Interviewer: The target is a histidine-containing phosphotransfer protein from Salix.

Target sequence: MKRNPNFVEEVVTLFYSDSARFIHNIEQAMISKPNIDYGKLDDYMHQFKGSSSSFGAKKVKKECSQFRECCSAGNIEGCIKTFRQLKLEHATLKRKLETYFQLVKQAGIAERR

Starting binder: SEERELERELLRPLIMLQILERILKKAKRREENSDSDSSSDKSGAISFVESLIAIYFSKFIDLVDKLD

The predicted pose of the binder on its target:
């Protein structure tokens, strides 16, 4: 009767599902023609920042703030660089979480002597 | 040694989250087993536990993010 879902893993899964949608929407908005809509980019990143803040992803939140500054300045090069860094921090945290959960799962499955 | 200290720090919020989840599940089970006139969510206690869960979850994620 040990089928209780891992609460922490469920919350992590939801965050990464939502953030993947934010990343997709931002990518689509950045390739829109004829002009980039900085207002739309800022709105998506505002939501992403809020989600990251609530989750505790401080490095991702920091990149969201920096991206929003670039949006306010109309600095597309800064937006691109910051978004690339954001995706890196986002993926790095995901990998760290997956590694930690695997270690916990193995310890919970493996018998302790 | 710094990595081991961080791993130990990860245990505290993780353990607290396990305890808080158990408390929350117990409160919800009590709600199901209590008298029918108890239809108001005992929202103060459940809401407080949910707030604590949010705090400790954020601490847990912050610590994981610091891992090398």
């Amino acid at each position: 009767m040990k089928r209780n879902p891992n609460f922490v893993e469920e919350v992590v899964t939801l965050f990464y599902s939502d953030s993947a949608r934010f990343i997709h929407n931002i990518e689509q908005a950045m390739i829109s023609k004829p002009n980039i809509d900085y207002g739309k980019l800022d709105d998506y990143m505002h939501q992403f920042k809020g989600s990251s803040s609530s989750f505790g992803a401080k490095k991702v939140k920091k990149e969201c703030s920096q991206f929003r500054e670039c949006c306010s300045a109309g600095n597309i090069e800064g937006c691109i660089k910051t978004f690339r860094q954001l995706k890196l921090e986002h993926a790095t945290l995901k990998r760290k979480l997956e590694t930690y959960f695997q270690l916990v799962k193995q310890a919970g499955i493996a018998e302790r002597r | 040694s710094e990595e081991r200290e961080l791993e130990r720090e990860l245990l505290r919020p993780l353990i607290m989250l396990q305890i808080l989840e158990r408390i929350l599940k117990k409160a919800k089970r009590r709600e199901e087993n209590s008298d029918s006139d108890s239809s108001s969510d005992k929202s103060g206690a459940i809401s407080f536990v949910e707030s604590l869960i949010a705090i400790y979850f954020s601490k847990f994620i912050d610590l994981v993010d610091k891992l090398d």

Designer: Every structure and binding outcome here is a prediction from a computed model, and none is a measurement.

Interviewer: D62, in the binder's second helix, forms a salt bridge with the target's K58. Say what D62Q does to the interaction.

Designer: It is predicted to tighten it, so we keep it. Glutamine hydrogen-bonds to K58 and also reaches the target's G56. The longer, neutral side chain probably fits well enough to outweigh the lost charge pair.

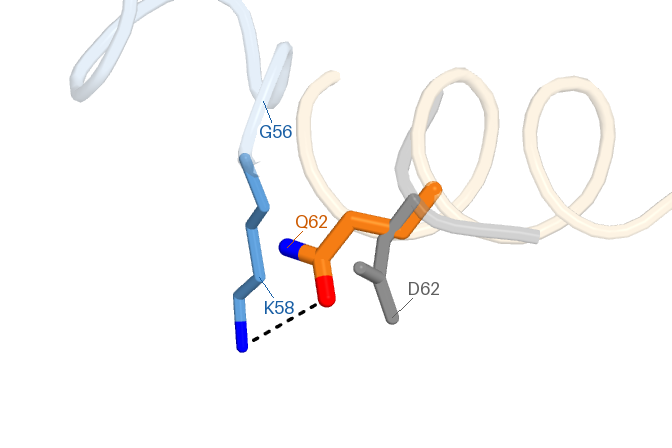
D62Q beside G56 and K58, with the old side chain gray, the new one orange and target residues blue. Throughout, dashed lines are the polar contacts of just the one model drawn; the text goes by what most predictions agree on, which may be fewer bonds.

Interviewer: V64, on the same helix, rests against the target's K96 and L97. Does V64M leave the target bound more firmly than the best design so far does?

Designer: No, less firmly in the model. Methionine adds contact with Y100 and a backbone hydrogen bond to K96, but the binder's D65 loses its salt bridges to K59 and K96, and its L10 leaves Y100. The extra length may disturb those neighbors.

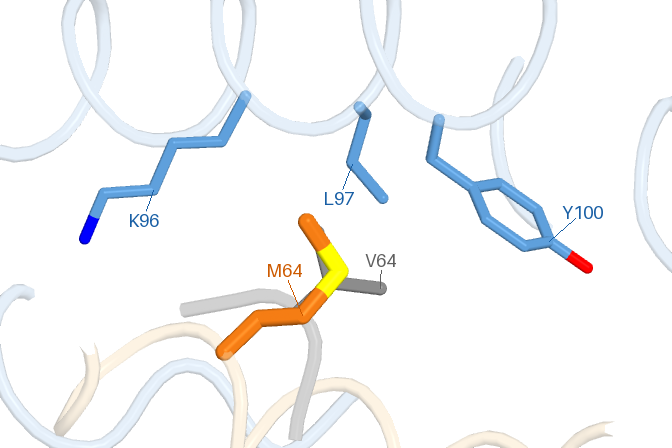
V64M with the target's K96, L97 and Y100.

Interviewer: The binder's F57 lies against the target's V8, V11 and F55. Might F57M bind more poorly?

Designer: No, it is expected to bind better, and it is carried forward. Methionine touches the same residues, so the contacts don't explain the gain. Perhaps a flexible chain settles into this hydrophobic patch more easily than a rigid ring.

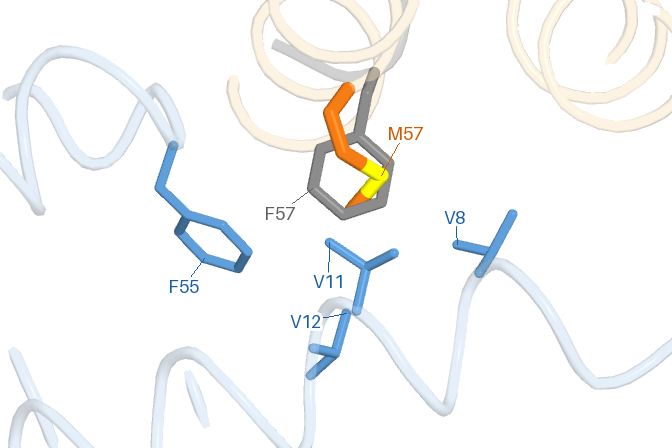
F57M with the target's V8, V11, V12 and F55.

Interviewer: R4, in the first helix, has no steady target contact, while I53, in the second, leans on the target's F7. With R4K+I53P, is binding tightened or loosened?

Designer: Greatly loosened, by the prediction, which finds no reliable bound arrangement. Proline lacks the backbone NH that helices use for hydrogen bonding, making it the likelier culprit, though the mutations aren't separated.

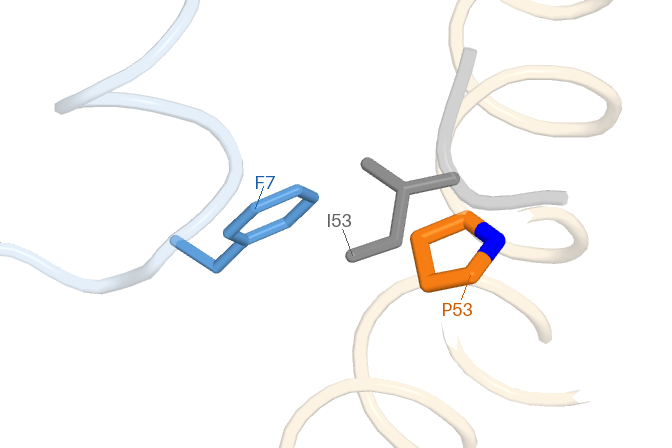
I53P with the target's F7.

Interviewer: F60 contacts the target's V8, Y100 and F101. D65 forms salt bridges with its K59 and K96, and L67, in the binder's tail, grazes K96 and Y100. Would F60Y+D65S+L67H lose grip?

Designer: Yes, its modelled grip loosens sharply. Tyrosine keeps only Y100. Serine and histidine make backbone hydrogen bonds to K59 and K96 respectively, but the salt bridges vanish. Lost packing and lost charge pairing could both contribute.

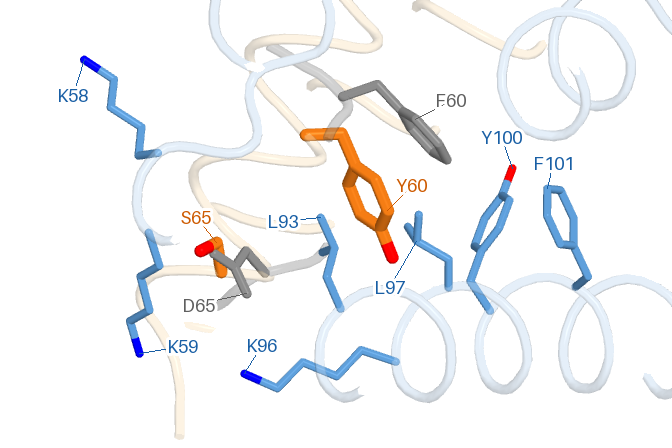
D65S and F60Y with target residues including K59, K96, Y100 and F101.

Interviewer: L10, in the first helix, sits against the target's Y100, which F60 touches along with V8 and F101. Does L10Y+F60Y weaken or strengthen the grip?

Designer: It is predicted to weaken it. Both tyrosines touch Y100, but the binder shifts and D65 loses its salt bridges. Position 60 again gives up V8 and F101, suggesting that a hydroxyl suits this greasy site poorly, although L10Y may share the blame.

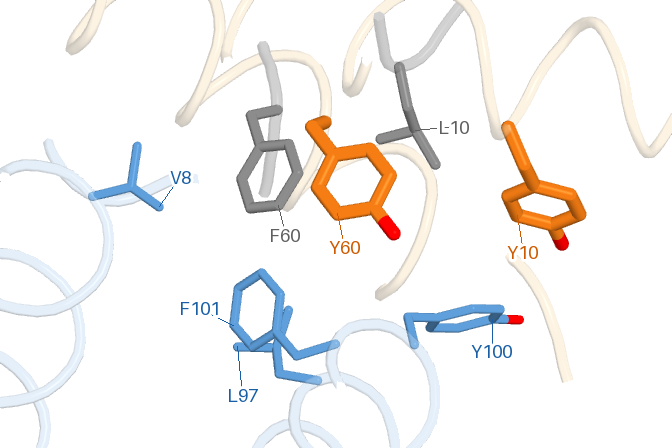
F60Y and L10Y with the target's V8, L97, Y100 and F101.

Interviewer: I15 has no lasting target contact, and I61 fits against the target's F55, G56, L93 and L97. What does I15Q+I61V do to the interaction?

Designer: It tightens the computed interaction, and both mutations stay. Q15 makes no steady contact either. Valine gives up L97, which the binder's F60 now reaches. A smaller residue may let the helix seat better, but I can't credit either mutation alone.

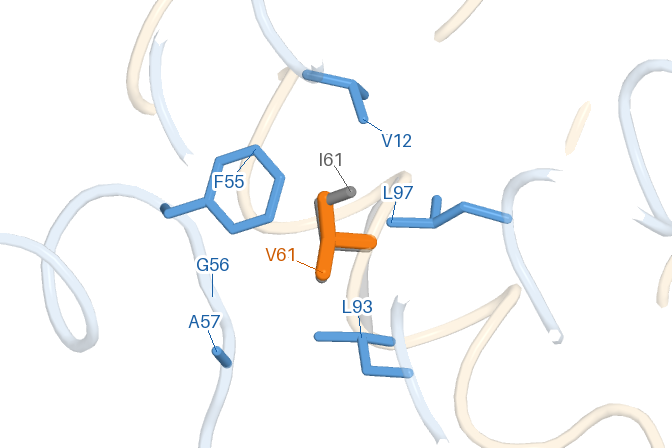
I61V with target residues including F55, G56, L93 and L97.

Interviewer: In the first helix, L14 touches the target's Y100, and Q18 has no consistent partner. Does L14H+Q18E hold the target more firmly?

Designer: No, about as firmly in the prediction, so neither is kept. Histidine hydrogen-bonds to Y100 and touches V8, while E18 stays unengaged. The binder's V64 loses Y100, possibly offsetting the gain.

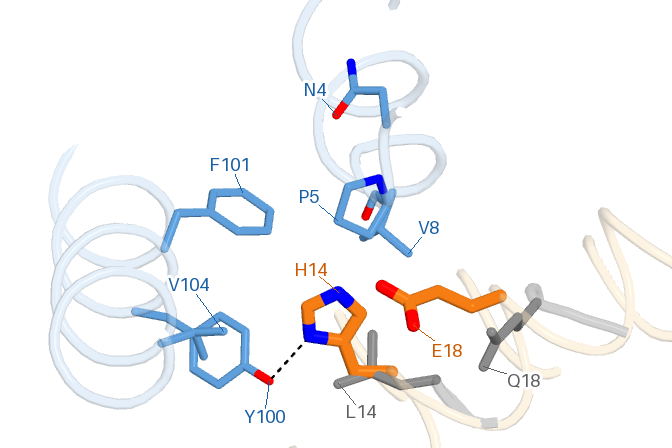
L14H and Q18E with target residues including V8, Y100 and F101.

Interviewer: E21, further along that helix, lies against the target's F7. Might E21L bind more poorly?

Designer: Yes, poorer binding is expected. Leucine still touches F7, but the binder's L14, L17 and F60 lose Y100, V8 and L97 respectively. A hydrophobic residue looks natural beside phenylalanine, yet this branched one may nudge the helices out of place.

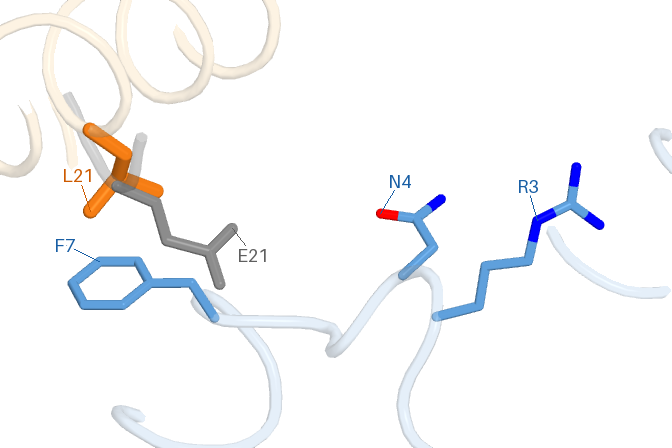
E21L with the target's R3, N4 and F7.

Interviewer: Q18 still lacks a partner, and S58, in the second helix, skims the target's S53 through G56. With Q18E+S58P, is binding tightened or loosened?

Designer: Much loosened, going by the model. E18 brushes the target's N6 and proline skims the same stretch as serine, so the contacts explain little. Helix strain from proline is a plausible but unproven cause.

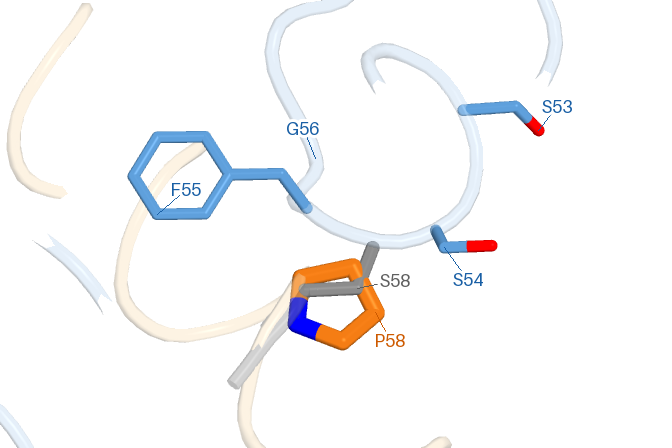
S58P with the target's S53, S54, F55 and G56.

Interviewer: Back to L14, resting on the target's Y100. Would L14H alone lose grip?

Designer: No, the predicted grip stays about the same, and leucine remains. Histidine again adds V8 and a hydrogen bond to Y100. The cost of taking a polar ring out of water may cancel that benefit.

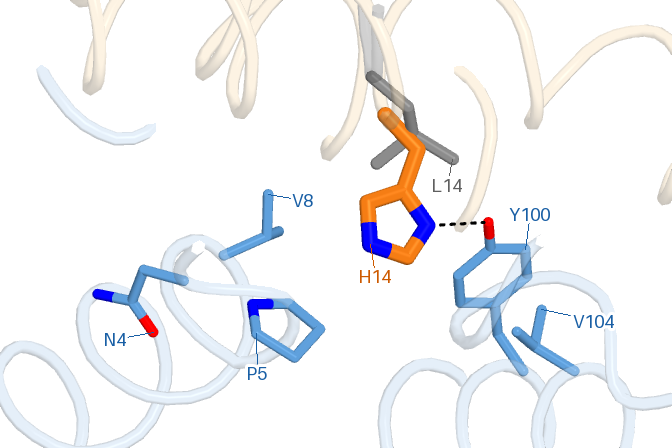
L14H with target residues including V8, Y100 and V104.

Interviewer: L10 contacts the target's Y100, A54 in the second helix grazes its S54, and L67 makes a backbone hydrogen bond to its K96. Does L10R+A54P+L67V weaken or strengthen the grip?

Designer: It weakens the modelled grip greatly. P54 and V67 retain those contacts, but arginine leaves Y100, and D65 loses its salt bridge to K59. Either the lost packing or a proline-distorted helix could be responsible.

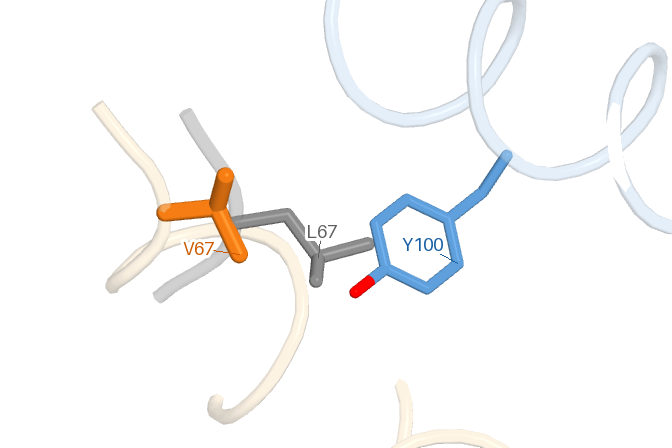
L67V with the target's Y100.

Interviewer: R4 has no steady contact, L10 lies on the target's Y100, and E21 on its F7. Say what R4A+L10A+E21G does to the interaction.

Designer: It is predicted to tighten it, giving a new best design so far. A4 stays unengaged, A10 keeps Y100, and G21 only brushes F7. The binder's L14 leaves Y100, but its E7 now lies against Y100 and L103, with a backbone hydrogen bond to Y100. Less bulk may let the first helix settle differently, though no mutation is isolated.

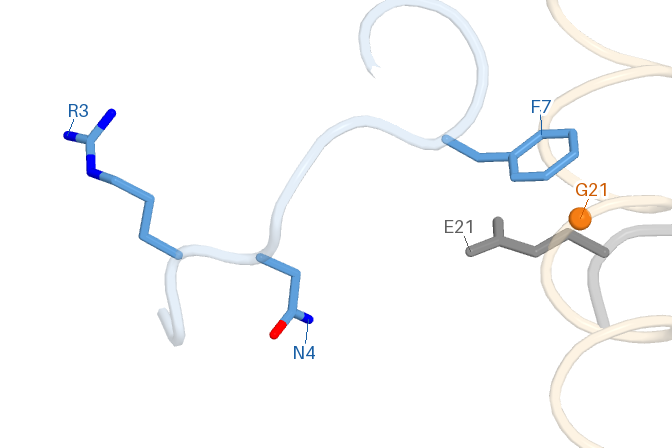
E21G with the target's R3, N4 and F7.

Interviewer: Q18 now lightly touches the target's N6 and V8. Does Q18E leave the target bound more firmly?

Designer: No, just as firmly in the model, so Q18 stays. Glutamate also grazes F7, but this position seems too peripheral for its charge to matter much.

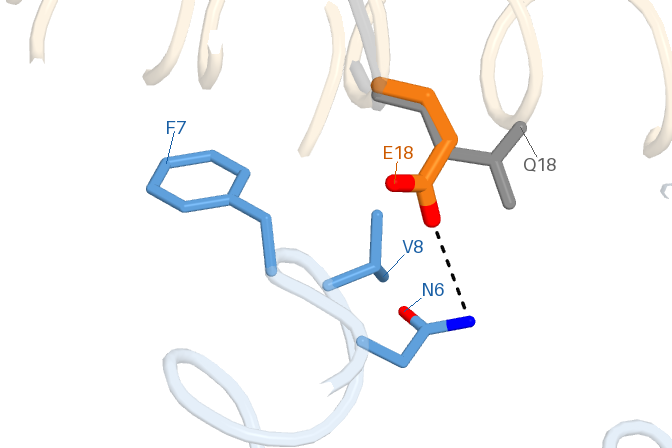
Q18E with the target's N6, F7 and V8.

Interviewer: L11 makes a backbone hydrogen bond to the target's Y100, L14 now contacts V8 and V104, and S58 skims S53 through G56. Might L11I+L14H+S58P bind more poorly?

Designer: No, predicted binding is similar, and none is adopted. Isoleucine reaches the target's I109. Histidine touches V8, Y100, F101 and A110 and hydrogen-bonds to Y100. The binder's Q18 gains hydrogen bonds to the target backbone, while its E7 loses its contacts. P58 skims the same stretch, so proline is not always ruinous there, though gains elsewhere could mask a cost.

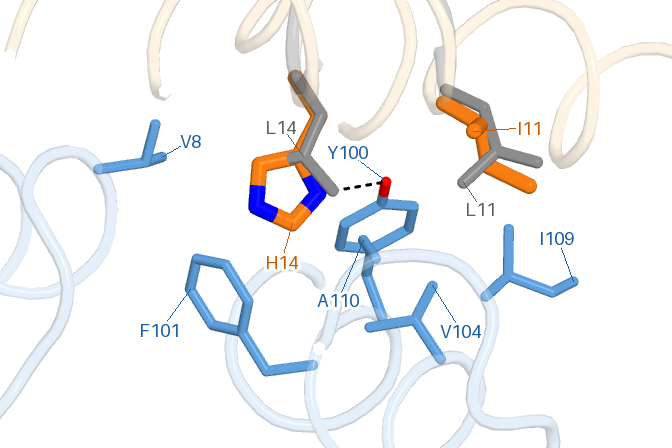
L14H and L11I with target residues including V8, Y100, F101 and I109.

Interviewer: L67 rests on the target's Y100 and makes a backbone hydrogen bond to K96. With L67D, is binding tightened or loosened?

Designer: Loosened, according to the prediction. Aspartate trades both contacts for a salt bridge with the target's K59. An exposed charge pair probably cannot replace the tail's hold on K96 and Y100.

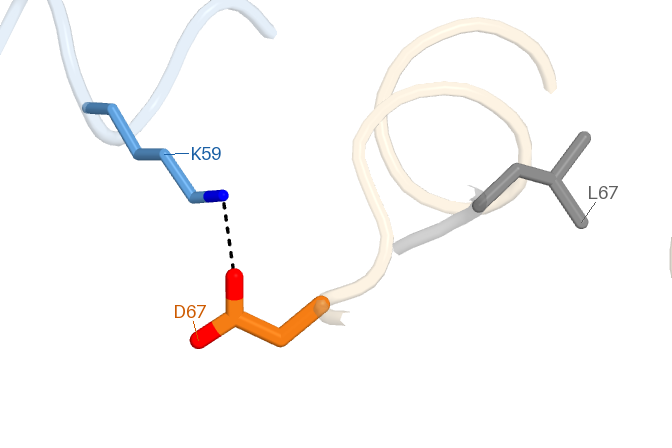
L67D with the target's K59, the old binder overlaid on the new pose.

Interviewer: Which design comes out best overall?

Designer: The one carrying R4A+L10A+I15Q+E21G+F57M+I61V+D62Q, predicted to bind far better than the start, with a confidently modelled interface.

Final binder: SEEAELEREALRPLQMLQILGRILKKAKRREENSDSDSSSDKSGAISFVESLIAIYMSKFVQLVDKLD

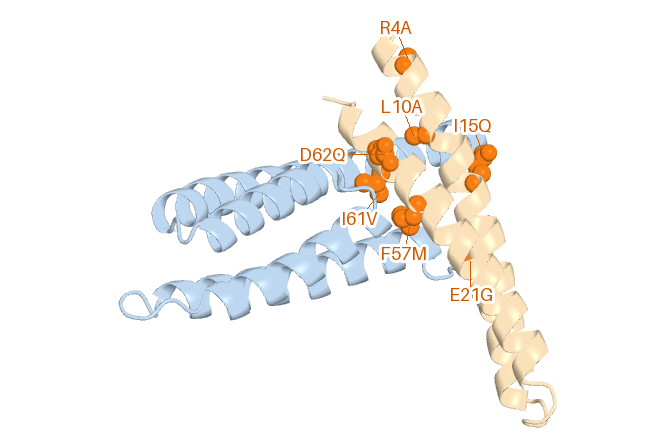
The whole final complex, with the target pale blue, the binder pale orange and side chains that differ from the start as orange spheres.

Interviewer: What does this target want from a binder?

Designer: The predictions favor a hydrophobic second helix covering the target's F7, V8, V11, F55, L93, L97, Y100 and F101. On the binder, that means isoleucine at 53, flexible methionine at 57, phenylalanine at 60, and compact valines at 61 and 64. Beside the target's lysines, they favor neutral glutamine at 62 for K58, aspartate at 65 for K59 and K96, and leucine at 67 to rest on Y100.

The first helix holds the target's V8, Y100, L103 and V104 through binder positions 7, 10, 11, 14 and 17. Small residues at 10 and 21 do well as part of a combined change, while 14 accepts leucine or histidine and 18 accepts glutamine or glutamate.

The predictions argue against methionine at 64, leucine at 21 and aspartate at 67. Less certainly, since these come with other mutations, they disfavor tyrosine at 60, bulky residues at 10 and prolines in the second helix. A new hydrogen bond or salt bridge alone does not ensure better predicted binding, especially when it displaces existing contacts.